# Designing a minibinder for a DUF5666 domain

The target is a DUF5666 domain-containing protein from a Solirubrobacterales bacterium.

Target sequence: MKRIAALAATATVLAIPAAAQANTIDQEGFIAGDKSATVRLRVKVTNGEAKKIGGFRVKNVEANCGKKVIRIQLTALVPVKVESDGGFKVRLPDGDGGVLRISGNVEDSGHSTVGSLKTNDFKAGDMTCMVSKQRFTTASN

Starting binder: VEDFPDLSDEEAKKIEKILENSSGDGELSIIYVYKGLDDDDDYDYNGEPYTFKISEEEAEKIIDIFEKKQEKYFNQ

Backbone model:
Amino acid sequence: MKRIAALAATATVLAIPAAAQANTIDQEGFIAGDKSATVRLRVKVTNGEAKKIGGFRVKNVEANCGKKVIRIQLTALVPVKVESDGGFKVRLPDGDGGVLRISGNVEDSGHSTVGSLKTNDFKAGDMTCMVSKQRFTTASN
Amino acid sequence: VEDFPDLSDEEAKKIEKILENSSGDGELSIIYVYKGLDDDDDYDYNGEPYTFKISEEEAEKIIDIFEKKQEKYFNQ
């Protein structure tokens, strides 16, 4: 059904009620209070309703490693289910005791998201680090 | 069965080479991905992790491999 109109040149025969409208919306934004830390994600929308989040990536987010603070990238290559009220949450264990948690709400029919992310203590080489709760907002362009 | 397919031998060799050639320089990047992913779980991924804790440069190459595999799954 997603053939372009010029290519399809199709008669009303395809006017059988269209299959569900599905599209992917890219969103970008920042960690609240830290414009150097960027957030990206994709939202799959079906019939105006956000269904899944994917491609979650945070760049340059602050991680506290005890005596020093570093900047890190976090990437979640898993789909995240979006509930009917727009809410989502996910728990991502790293296999070494660390857990990344992401939660929030997709709004505006998939065009914006308000959320937060955090970790418990996780191992990074000889360091033990954590990302304190960071709020973020993203929006489509 | 599982919605996310396992890495092919070719893909696994590419990842091994990326890790082998790692300089270790650059910003730490953590990639959360799981073997045997089951998207029927509400919010707790408990499959076997392929979590990578590597430099940003190597991470981009590995992310590219997994994103291509996951594109079909996400766009279903």
């Amino acid at each position: 059904m997603k053939r372009i109109a010029a290519l399809a040149a199709t008669a009303t025969v395809l006017a059988i009620p269209a299959a569900a409208q599905a599209n992917t919306i890219d969103q970008e934004g920042f960690i609240a209070g830290d414009k150097s830390a960027t957030v990206r994600l994709r939202v799959k929308v079906t019939n105006g309703e956000a269904k899944k989040i994917g491609g979650f990536r945070v760049k340059n987010v602050e991680a506290n490693c005890g005596k020093k603070v570093i900047r890190i990238q976090l990437t979640a290559l898993v789909p995240v289910k979006v509930e009917s009220d727009g809410g989502f949450k996910v728990r991502l264990p790293d296999g070494d005791g660390g857990v990344l948690r992401i939660s929030g709400n997709v709004e505006d029919s998939g065009h914006s998201t308000v959320g937060s992310l955090k970790t418990n203590d996780f191992k990074a080489g000889d360091m033990t680090c954590m990302v304190s709760k960071q709020r973020f907002t993203t929006a489509s362009n | 069965v599982e919605d996310f397919p396992d890495l092919s031998d070719e893909e696994a060799k590419k990842i091994e080479k990326i890790l082998e050639n790692s300089s270790g320089d650059g910003e730490l990047s953590i990639i959360y991905v799981y073997k045997g992913l089951d998207d029927d779980d509400d919010y707790d991924y408990n499959g076997e992790p392929y979590t990578f804790k590597i430099s940003e440069e190597e991470a981009e190459k590995i992310i590219d491999i997994f994103e291509k595999k996951q594109e079909k799954y996400f766009n279903q």

All structures and binding outcomes here come from computation, not measurement.

## The first strand and its flanks

Problem: Binder S29, in the first strand, hydrogen-bonds to target Q73, while binder E56, in the second helix, grazes target K59 and Q73. What do S29→Y and E56→D do?

Solution: The pair is predicted to be beneficial, and this mutant becomes the parent sequence. Y29 packs against target Q73 and D56 forms a salt bridge with target K59. Either the broader ring or the charge pair could be responsible.

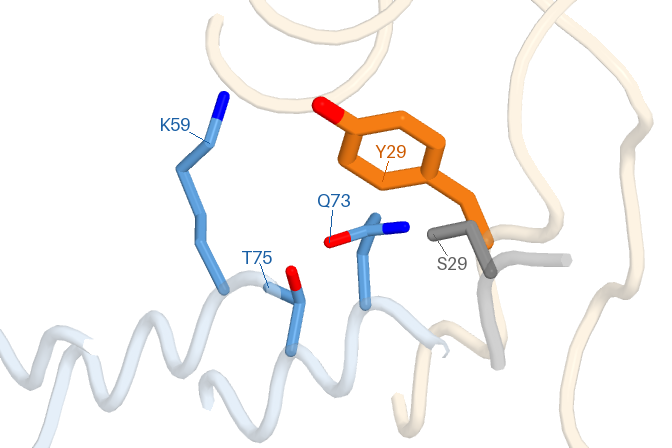
S29→Y near target K59, Q73 and T75, with the old side chain gray, the new one orange and target residues blue. Each close-up shows one of several predicted models, with close polar atoms joined by dashes; some don't hold up in repeat predictions, and the text doesn't count them.

Problem: The binder's L37, Y43 and G47 skim the target, while helical E67 pairs with target R42 and R57 and touches target L77. How do L37→I, Y43→M, G47→D and E67→L fare?

Solution: This mutant is predicted to be deleterious. I37 and M43 make no lasting contact, and D47 very little. L67 lies against target R42 and L77, but its inability to offset the arginines' charge is a likely cost.

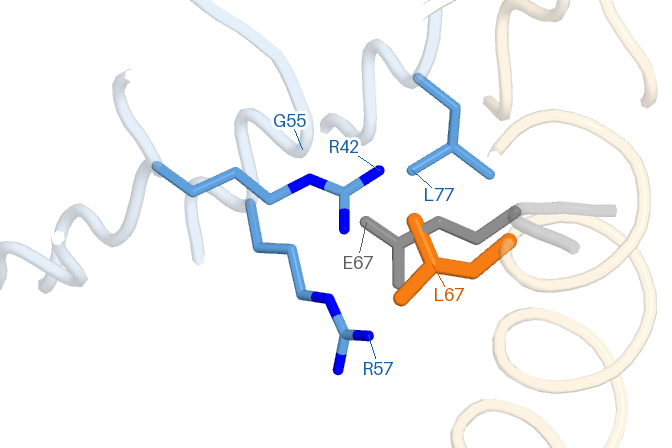
E67→L with target R42, R57 and L77.

Problem: In the binder's first strand, I31 rests on target T75, and Y32 makes backbone hydrogen bonds to target T75 and L77 while contacting A76, L92 and L100. What about I31→T with Y32→R?

Solution: A strongly deleterious effect is predicted, with no reliable binding arrangement. Arginine probably suits the target's leucines poorly, and threonine offers less nonpolar surface than isoleucine.

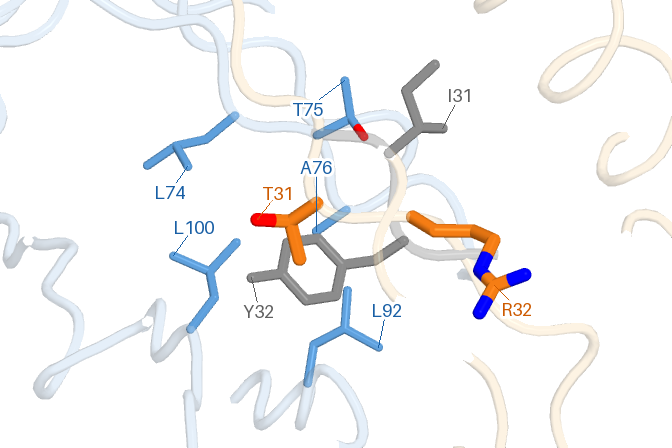
Y32→R and I31→T with target T75, L92 and L100.

Problem: Binder I30 pairs with the target's strand and touches its L74 and F122. On the binder's helix, F66 brushes target L77, E71 bridges to target R42, and F74 nestles among target T24, R42, V43, K44, K52, I53 and P79. What follows from I30→T, F66→T, E71→N and F74→R?

Solution: Together they are predicted to be strongly deleterious, and the binder's placement becomes uncertain. Three hydrophobic side chains and an acid disappear, and R74 would probably face repulsion from the target's basic residues.

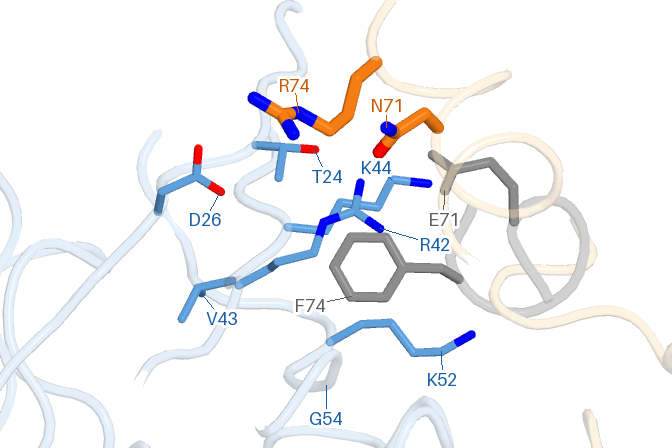
F74→R and E71→N, laid onto the earlier pose, with target R42, K44 and K52.

## The loop and the paired strands

Problem: In the binder's loop, D40 has no stable contact and D44 leans on target R91. In its second strand, G47 grazes target P93, D94 and G95, and T51 has no regular partner. Where do D40→E, D44→E, G47→T and T51→I lead?

Solution: The prediction is beneficial, so all four enter the parent sequence. E44 forms a salt bridge with target R91 and packs against P93, plausibly through its longer reach. T47 and I51 touch only lightly, and E40 stays free. Binder Y34 gains a backbone bond to target L77.

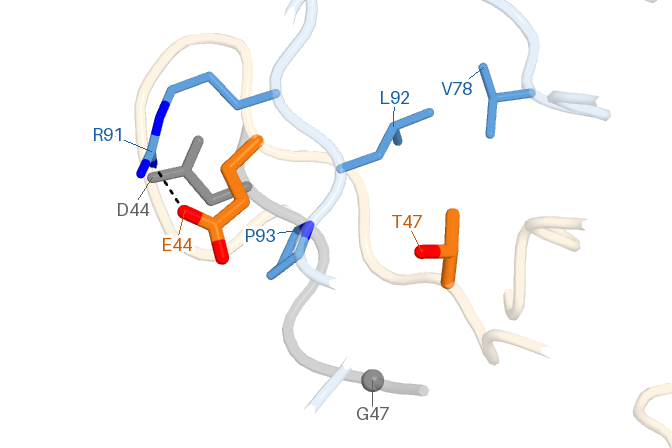
D44→E and G47→T with target V78, R91, L92 and P93.

Problem: Binder E27 touches target Q73, Y32 sits against target L92, D94 and L100, I51 skims target K123, and I63 covers target T75 and L77. How does the complex respond to E27→M, Y32→W, I51→E and I63→E?

Solution: The mutant is predicted to be strongly deleterious, and the binder shifts. W32 keeps the strand pairing, though its bulk may force the movement. E63 loses target L77 and bridges to target R57, which binder E60 releases. The gain may therefore be only an exchange of partners.

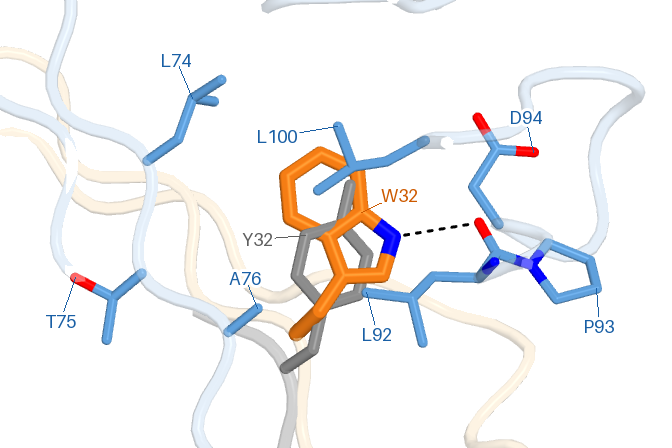
Y32→W with target L74, L92, D94 and L100.

## The helix and its surroundings

Problem: Binder Y29 packs against target Q73, E44 and D56 pair with target R91 and K59, and F74 occupies its site by target I53. What is the effect of Y29→P, E44→L, D56→E and F74→L?

Solution: These mutations are predicted to be strongly deleterious, leaving no convincing complex. Proline lacks a backbone NH and may distort the strand, while the leucines remove a charge and an aromatic ring.

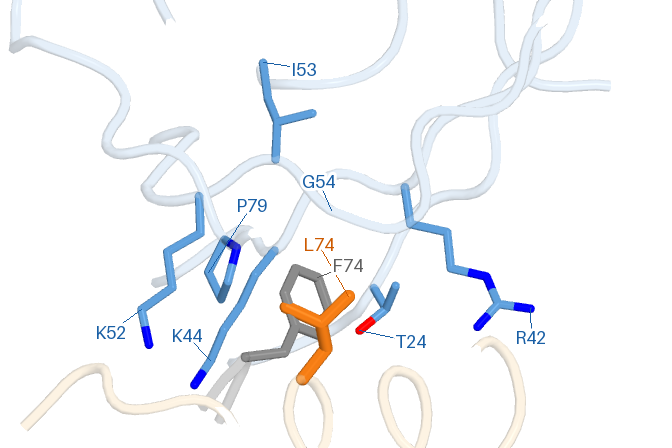
F74→L with target R42, K44, K52 and I53.

Problem: Binder E27 contacts target Q73, K35 has no settled partner, D56 bridges to target K59, and Q70 brushes target L77. What happens with E27→Q, K35→Y, D56→K and Q70→Y?

Solution: The predicted result is strongly deleterious. Y70 adds packing and hydrogen bonds at target G55 and V78, and Q27 bonds to target Q73. However, K56 puts a positive charge beside target K59, and that repulsion may outweigh the gains.

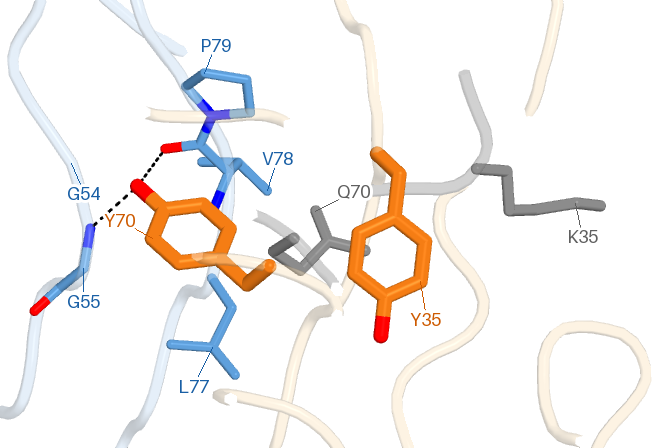
Q70→Y and K35→Y with target G55, L77 and V78.

Problem: Binder E27 meets only target Q73, whereas F74 lies against target T24, R42 to K44, and K52 to G54. Can both shrink, as E27→A and F74→V?

Solution: Shrinking them is predicted to be strongly deleterious. A27 still touches target Q73, but V74 makes only a backbone bond to target K44, and binder E71 loses target R42. Valine is probably too small for the ring's site.

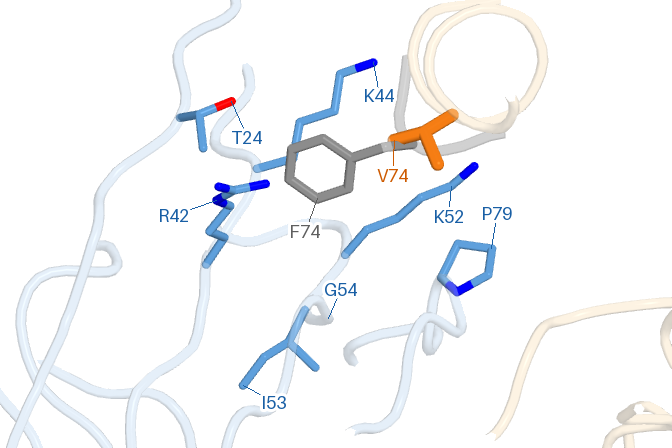
F74→V with target T24, R42, K44 and I53.

## Charged positions along the interface

Problem: Binder V33 grazes target L77, and E44 engages target R91 and P93. What comes of V33→H and E44→D?

Solution: This pair is predicted to be strongly deleterious. H33 just reaches target V78, while D44 keeps the salt bridge but misses target P93. Binder Y34 also loses its backbone bond to target L77. Charge alone may be insufficient at position 44, although H33 could be the cause.

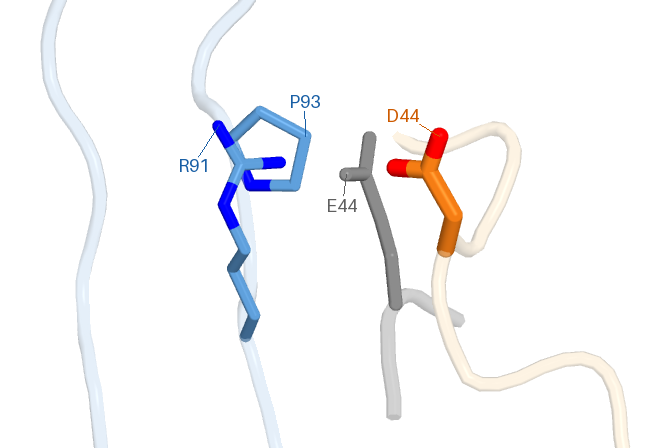
E44→D with target R91 and P93.

Problem: Binder E27 lies against target Q73, and helical E60 pairs with target R57. What if both charges reverse, through E27→K and E60→K?

Solution: The reversal is predicted to be deleterious. K27 retains its contact, but K60 finds no partner, and binder D56 loses target K59. This basic stretch of the target seems to prefer acids opposite it.

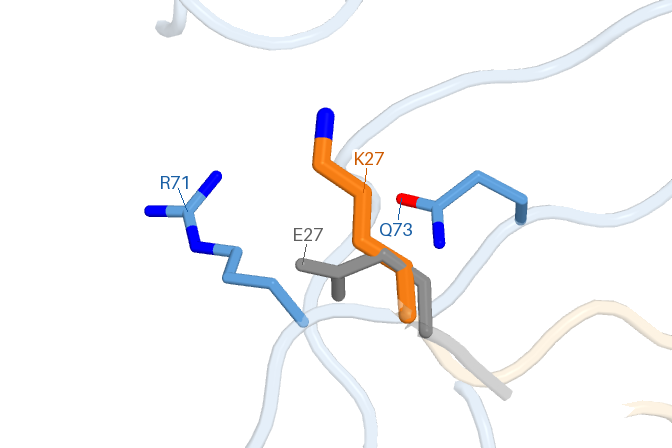
E27→K with target R71 and Q73.

Problem: Binder E60 bridges to target R57, and the terminal Q76 makes a backbone hydrogen bond with target K52. How do E60→D and Q76→R compare?

Solution: A strongly deleterious outcome is predicted. D60 preserves the bridge, but R76 has no lasting contact, and binder Y73 loses target K52 and P79. Nearby target lysines may repel the new arginine.

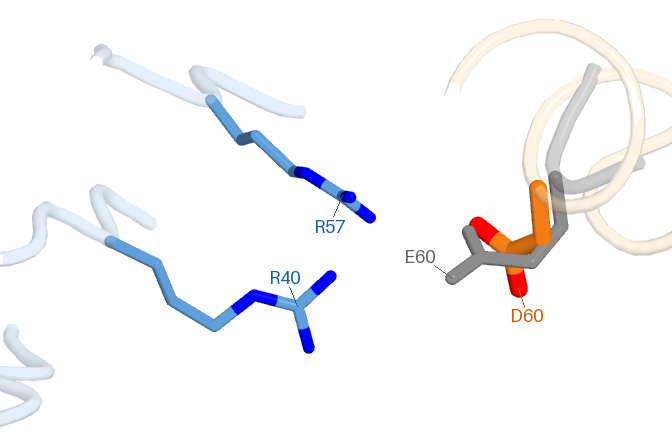
E60→D with target R40 and R57.

## The strands and the aromatic contacts

Problem: Binder Y29 contacts target Q73, Y32 covers target L92 and L100, and V33 skims target L77. Binder Y43 packs against target K89 and pairs its backbone with target R91. What do Y29→H, Y32→E, V33→K and Y43→A bring?

Solution: The set is predicted to be strongly deleterious and yields no dependable pose. Three tyrosines go at once, and E32 would probably be uncomfortable beside the target's leucines and acidic D94.

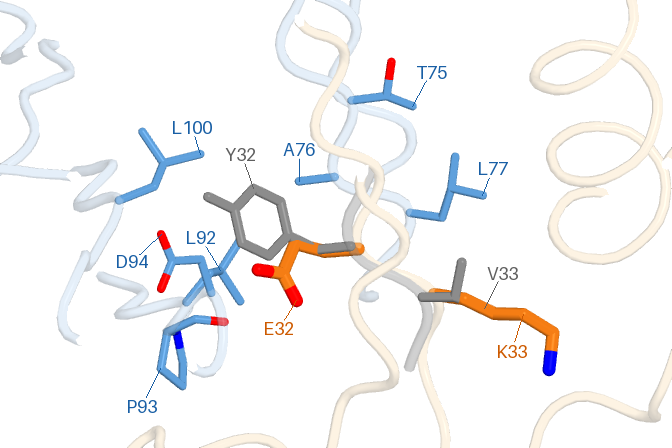
Y32→E and V33→K with target L77, L92, D94 and L100.

Problem: Binder I51 lightly touches target K123, and E60 pairs with target R57. What results from I51→L with E60→K?

Solution: This mutant is predicted to be strongly deleterious. L51 packs against target A124, while K60 again has no partner. The lost salt bridge is a suspect in both E60→K mutants, but the contacts do not clearly explain the larger penalty here.

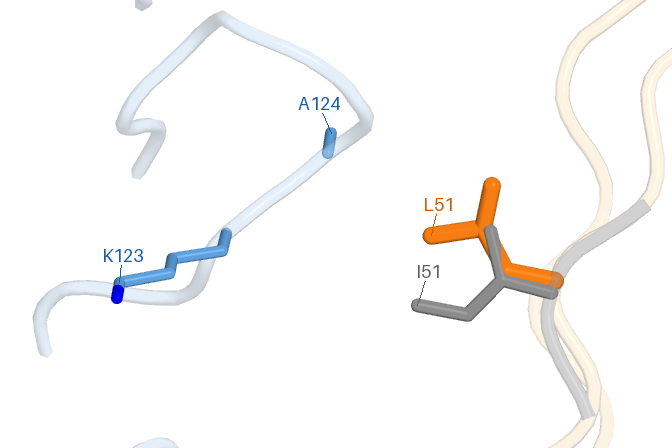
I51→L with target K123 and A124.

Problem: In the binder's loop, E44 holds target R91 and P93, while Y45 packs against target V80 and V90 and hydrogen-bonds to the backbone of target K81. What about E44→I and Y45→F?

Solution: The change is predicted to be strongly deleterious. Neither new residue keeps a stable contact, suggesting that the acid, the hydroxyl or both help hold the loop on the target.

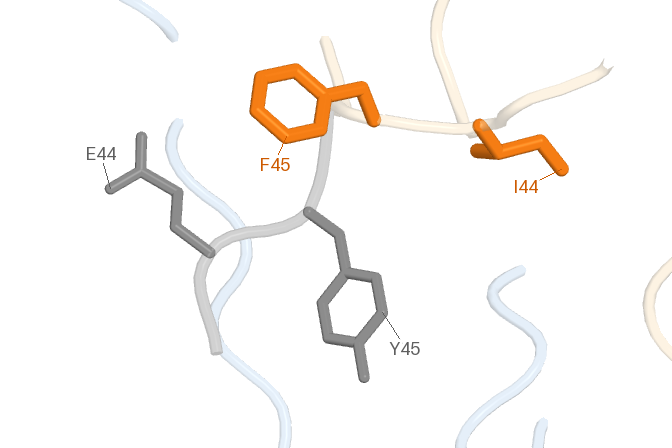
Y45→F and E44→I, with the old binder laid onto the new pose and no target residue close enough to draw.

Problem: Binder E27 touches target Q73, L28 packs against target I72 and pairs with Q73, Y32 covers target L92 and L100, and Y73 engages target K52 and P79. How do E27→D, L28→D, Y32→F and Y73→R perform?

Solution: They are predicted to be strongly deleterious, with no trustworthy placement. Aspartate favors strands poorly and would sacrifice L28's hydrophobic packing, while R73 would approach target K52. The part played by Y32's hydroxyl cannot be separated out.

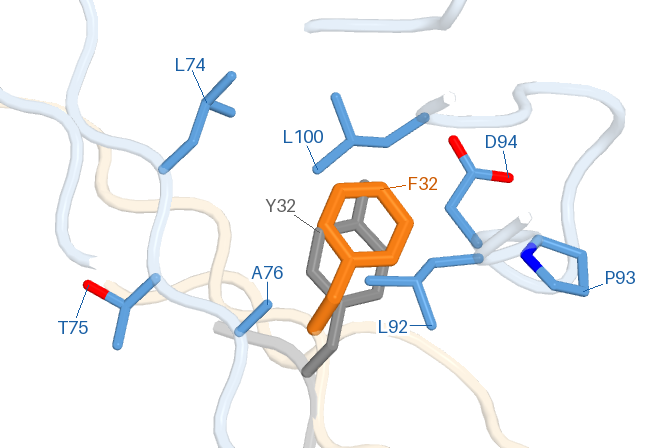
Y32→F, laid onto the earlier pose, with target L92, D94 and L100.

## What this target wants

The best design carries S29→Y, D40→E, D44→E, G47→T, T51→I and E56→D, and is predicted to be far better than the start.

Final binder: VEDFPDLSDEEAKKIEKILENSSGDGELYIIYVYKGLDDEDDYEYNTEPYIFKISDEEAEKIIDIFEKKQEKYFNQ

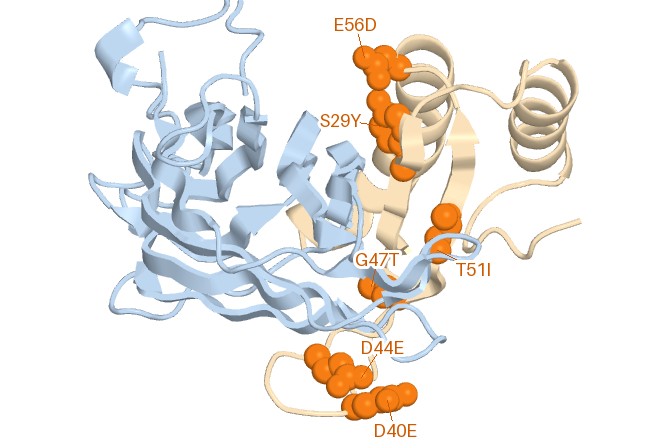
The final complex, target pale blue and binder pale orange, with side chains that differ from the start as orange spheres.

Since every mutant combines mutations, individual preferences remain inferences. The predictions favor a binder strand whose L28, I30, Y32 and Y34 pair with the target's backbone from Q73 to L77. They favor hydrophobic side chains at binder positions 28, 30 and 63, tyrosines at 32, 43 and 45, and phenylalanine filling the site at 74.

They also favor binder acids opposite target bases: E44 at R91, D56 at K59, E60 and E67 at R57, and E71 at R42. The changes to avoid are positive charges on the helix's contact face or tail, charges in hydrophobic sites, proline in the pairing strand, and a smaller side chain at binder position 74.